# Designing a minibinder for ADP-ribose pyrophosphatase from Chloroflexota

Target sequence: MSTDNTESQLDRQLLYEGKIIKVFKDTVLLSDNKRTTREIVEHASVVCVMALDEDGYIHMVKQYRYAISSELMEIPAGGIEQGESPEEAAVRELQEEIGKSPGQLIQLGGFWLTPGWSDEYMYAYLATDLTDSKLPADDDENIQVIKVPLGEILREINSGLINDAKTIATVLLGNNYLNRV

Starting binder: GPRVINLTEEELERILGERGRLTIREARYLFRNDLELYRRYIAWARENESPEFYRIILRLVEEAERRR

Here is the predicted structure of the unmutated complex.
């Protein structure tokens, strides 16, 4: 008979409610009936997109990340809005961030980003057959689109020059998809 | 839809000499319309392209077209 390690919520205290996150302090009952606290950040699900153009380049963005006081090289990504499917969000984020629409969108997978303290979940896509299609975005001044060959991205992942987790995971999944027999 | 130019052997050689590569769309055009020329292209690409782009062509052209 397997052991059930489920933890049950006994109480939930809202500590902070922001525009994109809520922070809670939960009292939980552990599977051995002991009590403890869990600090939880609630965040909407997100999408990211490995966008492959006709010349074999991947369209990356450079984006300043305040939380780490650094600019990162990333694939396009963003939040799923109310009433939007993950696929619709992926298309919209491409249009907003790199001005492209995909002719084909392939789900590569999905993953939890930081499940030790947040429920943020990422859907990962490969986009091919890109065509020009731009939507207005408020974040355009600090986002630079850079086209990089897949082989160079793989080298930069291996060297640690690319160190954004969703980018690493999705590019490796996409590379595996492109190499699958 | 995409506008596809006929790719003759002479045009293929010129494009590869000048740009060093076909686009995915151009490679798909060859696969659909001149399989013998495509086979020459893909043999050239195996020797001259990065391994990653060669695999992209195989996956997105050959394998995708076989499923149609």
């Amino acid at each position: 008979m397997s052991t059930d390690n489920t933890e049950s919520q006994l109480d939930r205290q809202l500590l902070y409610e922001g525009k994109i996150i809520k922070v809670f302090k939960d009292t939980v009952l552990l599977s051995d009936n002991k009590r403890t606290t869990r600090e939880i950040v609630e965040h909407a699900s997100v999408v990211c997109v490995m966008a492959l153009d006709e010349d074999g380049y991947i369209h990356m963005v450079k984006q300043y990340r305040y939380a780490i006081s650094s600019e990162l090289m990333e694939i396009p990504a963003g939040g799923i809005e109310q009433g939007e499917s993950p696929e619709e969000a992926a298309v919209r984020e491409l249009q907003e961030e790199i001005g492209k629409s995909p002719g084909q969108l392939i789900q590569l997978g999905g993953f939890w980003l930081t499940p030790g303290w947040s429920d943020e979940y990422m859907y990962a896509y490969l986009a091919t057959d890109l065509t020009d299609s731009k939507l207005p975005a408020d974040d355009d001044e600090n986002i630079q689109v850079i086209k990089v060959p897949l082989g160079e991205i793989l080298r930069e992942i291996n060297s640690g020059l690319i160190n954004d987790a969703k980018t690493i995971a999705t590019v490796l999944l996409g590379n595996n998809y492109l190499n699958r027999v | 839809g995409p506008r596809v130019i006929n790719l003759t052997e002479e045009e293929l050689e010129r494009i590869l000499g000048e740009r060093g590569r076909l686009t995915i769309r151009e490679a798909r055009y060859l696969f659909r319309n001149d399989l013998e020329l495509y086979r020459r292209y893909i043999a050239w690409a195996r020797e001259n392209e990065s391994p990653e782009f060669y695999r992209i062509i195989l996956r997105l052209v050959e394998e995708a077209e076989r499923r149609r």

All structures and changes in binding described here are computed predictions, not measurements.

## E49L/E63W

Problem: What follows when the binder's loop glutamate 49 becomes leucine and its helix 4 glutamate 63 becomes tryptophan?

Solution: The variant is expected to enhance affinity and becomes the incumbent, the best design so far. E63 only grazes target R180, whereas W63 rests against target V181. Binder R59 also gains packing on R180, and binder I24 a backbone hydrogen bond to target E54. Position 49 has no lasting target contact either way. Replacing an acid with a ring beside a nonpolar side chain plausibly helps, though neither change is tested alone.

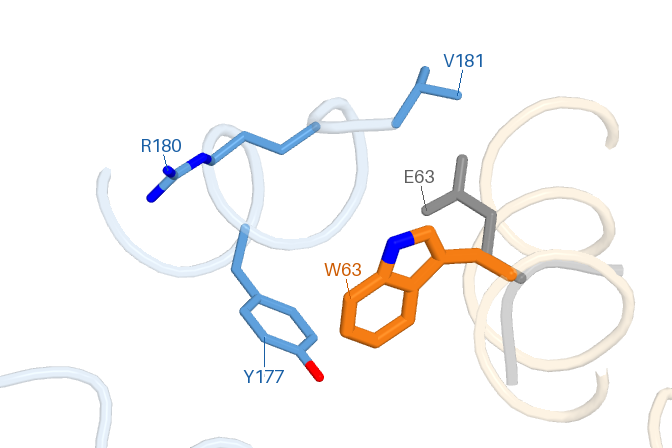
E63W with target Y177, R180 and V181; the old side chain is gray, the new one orange and the target's residues blue. In every panel, a dashed line is a polar contact in that particular model; a bond that most other predictions lack is treated as absent in the text.

## R25H/R28I/E52V/L60M

Problem: How does the incumbent respond to R25H/R28I in helix 2 and E52V/L60M in helix 4?

Solution: These changes are expected to reduce affinity sharply, and are dropped. In the incumbent, R25 and R28 form salt bridges with target E54 and D129, respectively. Binder E52 lies against target L150 and G151, and binder L60 against T128 and L178. The variant has no reliable pose, so its contacts are unknown, but removing two positive charges from an acidic patch is a likely cost.

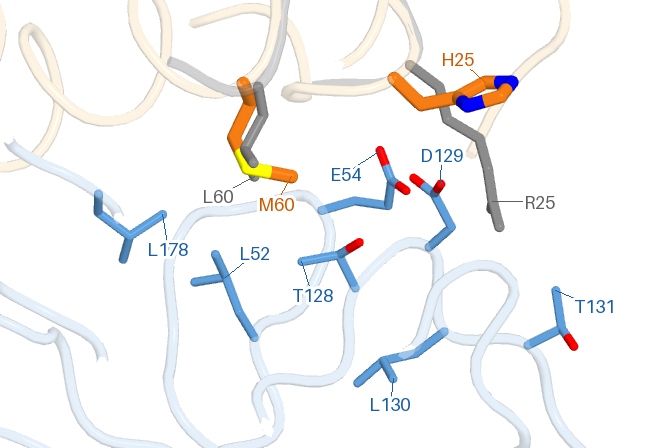
R25H/L60M overlaid on the incumbent's pose, with target E54, T128, D129 and L178.

## I24G/R25H/E52Y/R59K

Problem: What is the effect of I24G/R25H in helix 2 together with E52Y/R59K in helix 4?

Solution: A large reduction in affinity is expected, and the incumbent stays. Binder I24 packs against target E54 and hydrogen-bonds to it through the backbone. Binder R59 lies along target Y177, L178 and R180, bonding to the backbone at 177 and 180. No dependable pose emerges. Glycine may loosen helix 2, histidine may forfeit the salt bridge, tyrosine may crowd target L150, and lysine offers fewer hydrogen-bond donors than arginine.

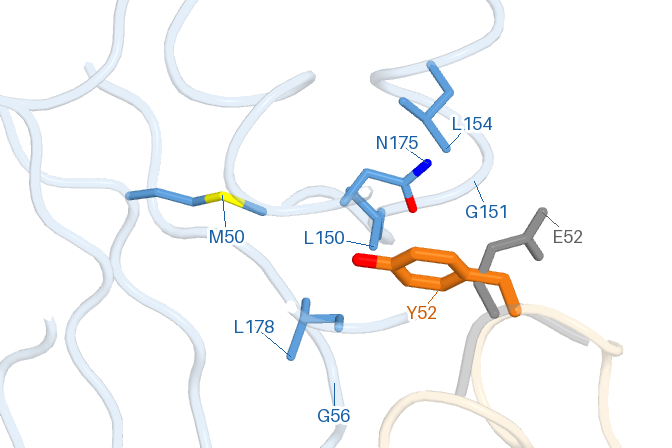
E52Y overlaid on the incumbent's pose, with target L150, G151 and L154.

## R21Y/W63Y

Problem: What does tyrosine do at both binder loop position 21 and helix 4 position 63?

Solution: The pair is expected to reduce affinity greatly and is discarded. Incumbent R21 hydrogen-bonds to the backbone of target D55, while W63 covers target V181. The variant cannot be placed with confidence. Tyrosine at 63 keeps an aromatic face, so the more drastic change at 21 is the likelier cause.

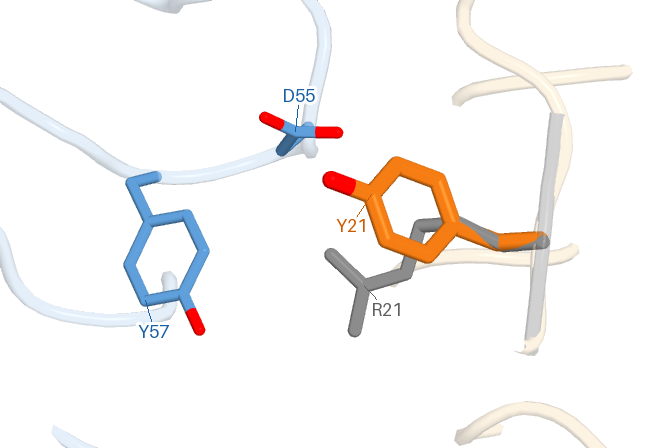
R21Y overlaid on the incumbent's pose, with target D55 and Y57.

## R28H/F53Y

Problem: How does the binder fare with R28H in helix 2 and F53Y in helix 4?

Solution: Expected affinity falls steeply, so neither change is kept. Histidine is shorter than arginine and mostly neutral, a poor substitute in the salt bridge to target D129. Binder F53 sits against target D55 and G56, where an added hydroxyl may not fit. Without a credible pose, these remain inferences.

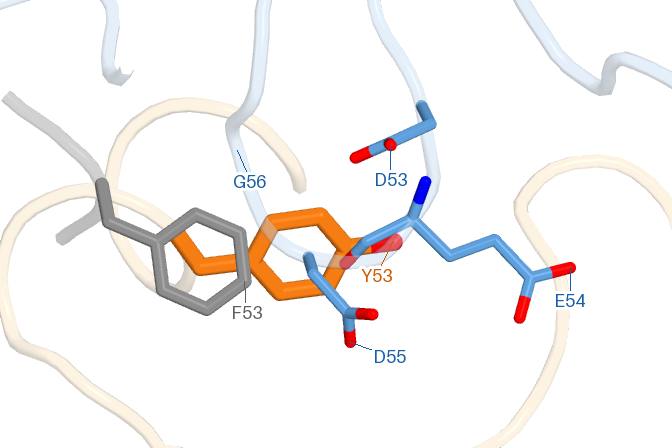
F53Y with target D53, E54, D55 and G56.

## R25P/E52R/F53L/R55K

Problem: What happens when R25P in helix 2 accompanies E52R/F53L/R55K in helix 4?

Solution: This combination is expected to reduce affinity severely and is set aside. No convincing pose is found. Proline lacks both the charge and the backbone NH that R25 can offer target E54. The other changes reverse a charge beside target L150, remove the ring against target G56, and alter the side chain that hydrogen-bonds to target N179. Any could contribute.

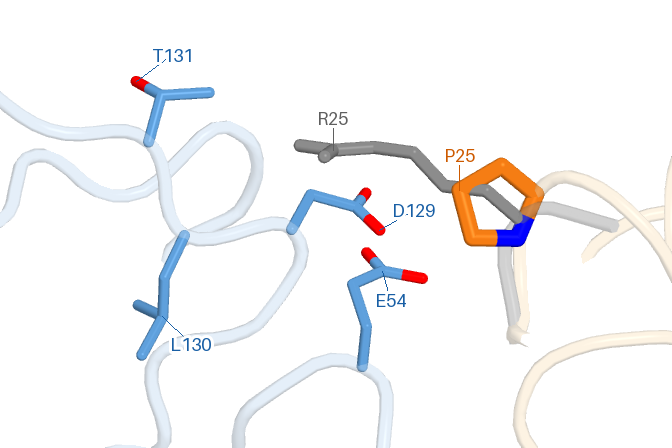
R25P overlaid on the incumbent's pose, with target E54 and D129.

## R21K/R25L/R28E/I56V

Problem: What results from R21K in the binder's loop, R25L/R28E in helix 2 and I56V in helix 4?

Solution: The incumbent stands, because the variant is expected to reduce affinity heavily. Its placement is uncertain, but leucine cannot form a salt bridge with target E54, and glutamate would probably repel target D129. Valine also trims binder I56, which packs against target L52 and L178. Lysine keeps the charge at 21, though perhaps not the bond to target D55.

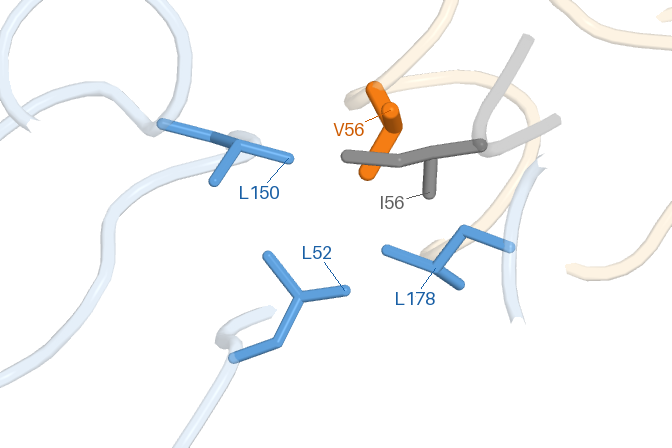
I56V with target L52, L150 and L178.

## T23Y/R25H/F53R/R59L

Problem: Where do T23Y in the binder's loop, R25H in helix 2 and F53R/R59L in helix 4 leave the design?

Solution: A major reduction in affinity is expected, and nothing carries forward. Incumbent T23 and R25 both touch target E54, F53 covers target G56, and R59 bonds to the target's C-terminal backbone. The variant yields no trustworthy pose. Tyrosine may be too bulky at 23, arginine lacks a phenyl ring's nonpolar face, and leucine's side chain cannot hydrogen-bond.

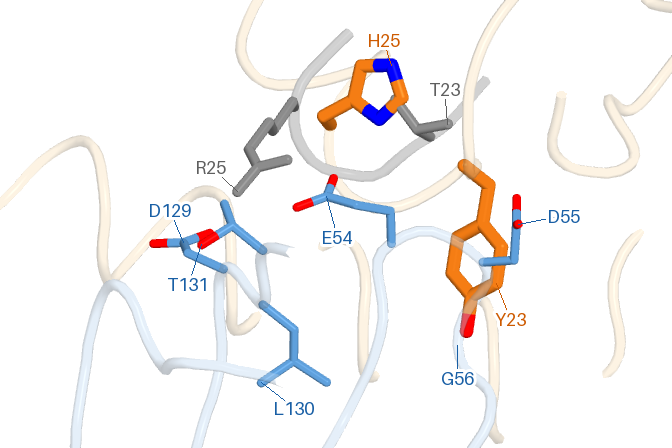
R25H/T23Y overlaid on the incumbent's pose, with target E54, D55 and D129.

## R21H/Y29E/W44Y/R55Q

Problem: What comes of R21H in the binder's loop, Y29E in helix 2, W44Y in helix 3 and R55Q in helix 4?

Solution: Together they are expected to enhance affinity, giving a new incumbent. Binder H21 hydrogen-bonds to target D55 itself, where R21 reached its backbone. Binder Q55 packs against target N179 but loses arginine's hydrogen bond. Positions 29 and 44 have no persistent target contact before or after. Compact histidine may suit D55, but no single change can take the credit.

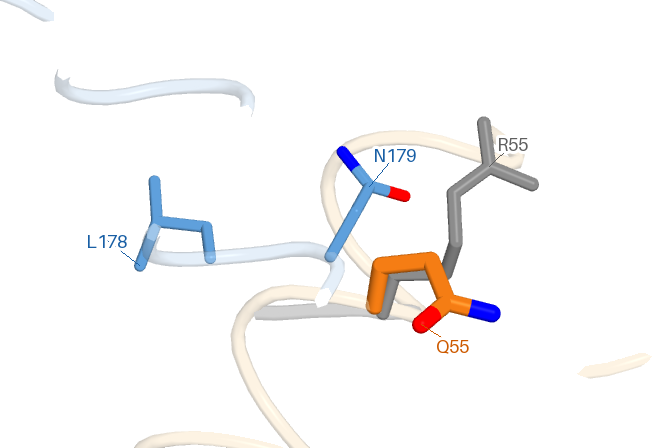
R55Q with target L178 and N179.

## R25N/E52V/R59I/L60Y

Problem: How does this incumbent take R25N in helix 2 with E52V/R59I/L60Y in helix 4?

Solution: Affinity is expected to drop sharply, so the changes are abandoned. No reliable pose remains. Asparagine removes the charge facing target E54, and isoleucine removes the donors facing the backbone of target Y177 and R180. Valine shortens the reach toward target L150, while tyrosine may overfill the space by target T128 and L178.

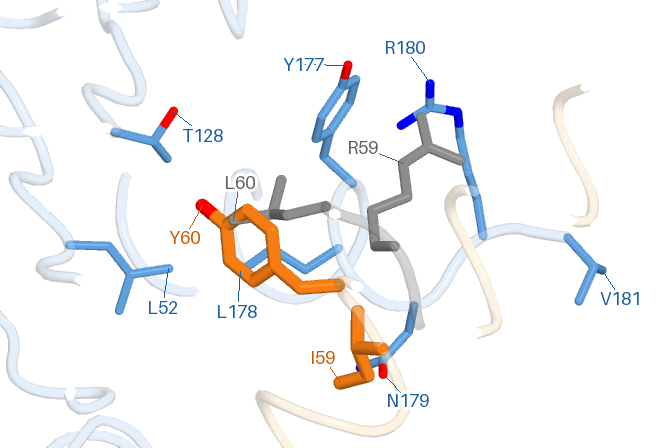
L60Y/R59I with target T128, Y177, L178 and R180.

## E29W/W63Y

Problem: What if the binder carries tryptophan at 29 in helix 2 and tyrosine at 63 in helix 4?

Solution: The variant is expected to leave affinity essentially unchanged and is not adopted. Position 29 still makes no steady target contact, and Y63 packs against target V181 as W63 does. Binder H21 gains packing on target D55 and R59 a hydrogen bond to target Y177, while I56 loses contact with target L178. Tyrosine thus seems acceptable at 63, which points to R21Y as the problem in the earlier tyrosine pair.

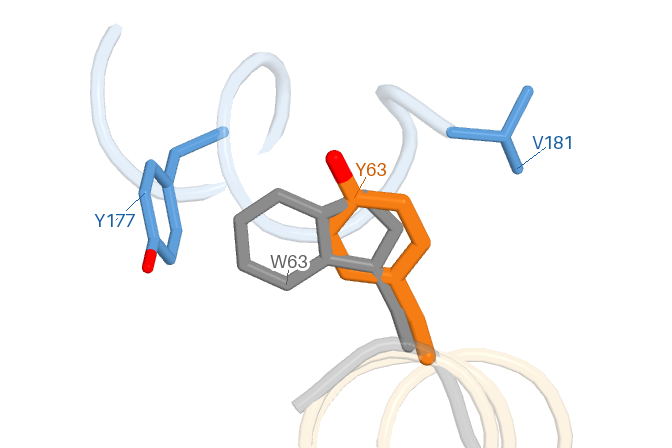
W63Y with target Y177 and V181.

## F53H/L60M

Problem: What is the effect of F53H/L60M, both in the binder's helix 4?

Solution: These changes are expected to reduce affinity drastically and are not retained. The variant has no secure pose. Histidine puts a smaller, polar ring where phenylalanine meets target D55 and G56, and flexible methionine may fit target T128 and L178 less snugly than leucine. Both positions appear sensitive, although neither is changed alone.

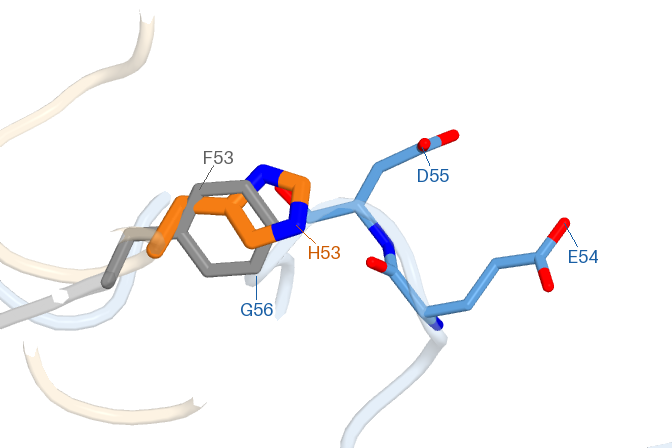
F53H with target E54, D55 and G56.

## R25K/I56V/L60K

Problem: How does R25K in helix 2 combine with I56V/L60K in helix 4?

Solution: The expectation is a large reduction in affinity, leaving the incumbent in place. The pose is again unresolved. Lysine preserves the charge facing target E54, but the other changes shrink one nonpolar contact with target L178 and put a charge into the other. That could be enough, so lysine's suitability at 25 stays open.

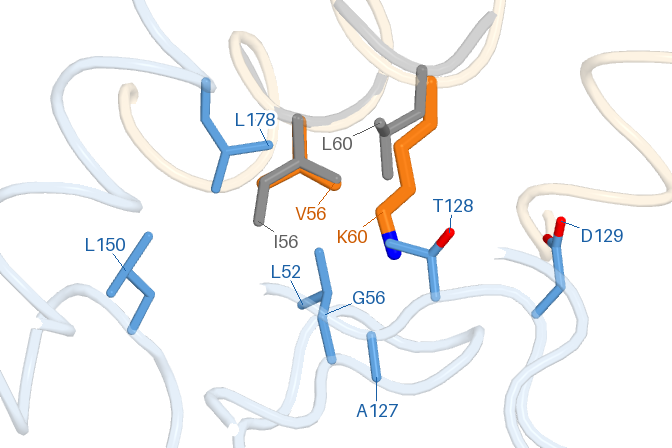
L60K/I56V overlaid on the incumbent's pose, with target L52, T128 and L178.

## L35R/Q55R/W63Y

Problem: What follows from L35R in helix 3 and Q55R/W63Y in helix 4?

Solution: This variant is expected to enhance affinity and takes over as the incumbent. Binder R55 restores the hydrogen bond to target N179, and Y63 keeps the packing on target V181. Binder R59 gains a hydrogen bond to target Y177, while L60 loses touch with target T128. Position 35 makes no lasting target contact with either side chain. Since W63Y earlier appears in a neutral variant, the restored bond is a plausible contributor, though L35R could help indirectly.

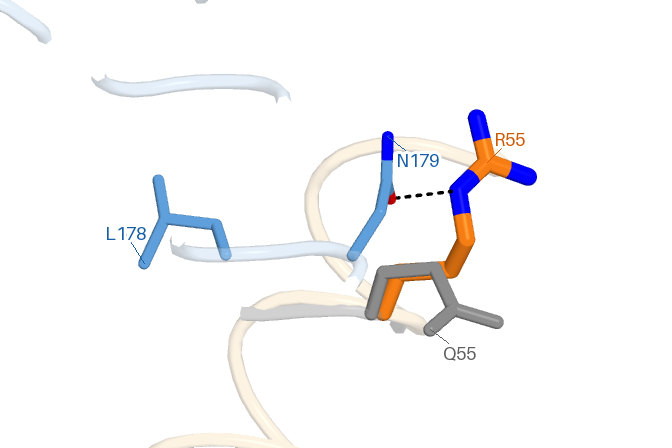
Q55R with target L178 and N179.

## L12Y/I42K

Problem: What do L12Y in the binder's helix 1 and I42K in helix 3 do?

Solution: They are expected to reduce affinity greatly, and the incumbent is retained. Neither original residue steadily touches the target, and the variant has no dependable pose, so contacts do not explain the result. The binder's own fold may be disturbed.

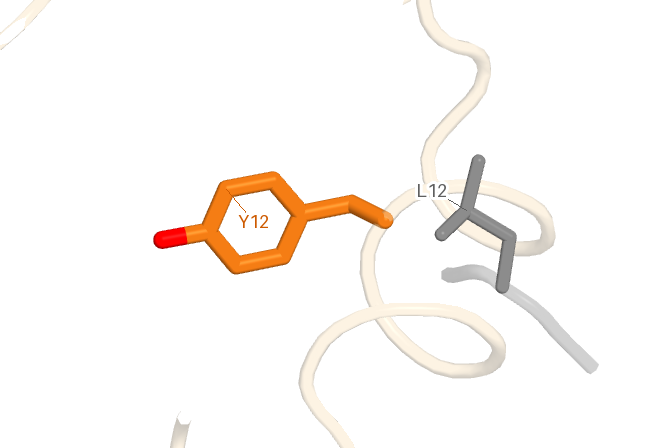
L12Y overlaid on the incumbent's pose, with no target residue near enough to draw.

## The resulting design

The best design is the L35R/Q55R/W63Y variant, which differs from the start by R21H/Y29E/L35R/W44Y/E49L/E63Y. Its interface is confidently modelled, and its expected affinity is far above the starting binder's.

Final binder: GPRVINLTEEELERILGERGHLTIREARELFRNDRELYRRYIAYARENLSPEFYRIILRLVEYAERRR

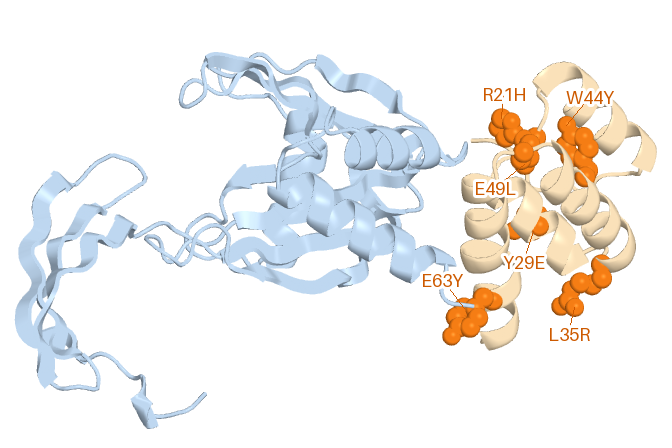
The final complex, with the target pale blue, the binder pale orange and side chains that differ from the start as orange spheres.

## What this target wants

At the target's acidic loops, the predictions favor binder R25 and R28, paired with target E54 and D129. Binder T23 and I24 pack around E54, and histidine at 21 supplies a hydrogen bond to target D55.

Along helix 4, they favor phenylalanine at 53 against target D55 and G56, and nonpolar I56 and L60 against target L178, with E52 resting on target L150 and G151. Arginines at 55 and 59 hydrogen-bond to the target's C-terminal residues, although glutamine is tolerated at 55. Either tyrosine or tryptophan at 63 covers target V181.

The predictions argue against removing the salt bridges, replacing R59, putting tyrosine at 21, or altering the packing at 52, 53, 56 and 60. Even binder L12 and I42, away from the interface, seem best left alone. Because every variant combines changes, these preferences are inferred from groups of changes.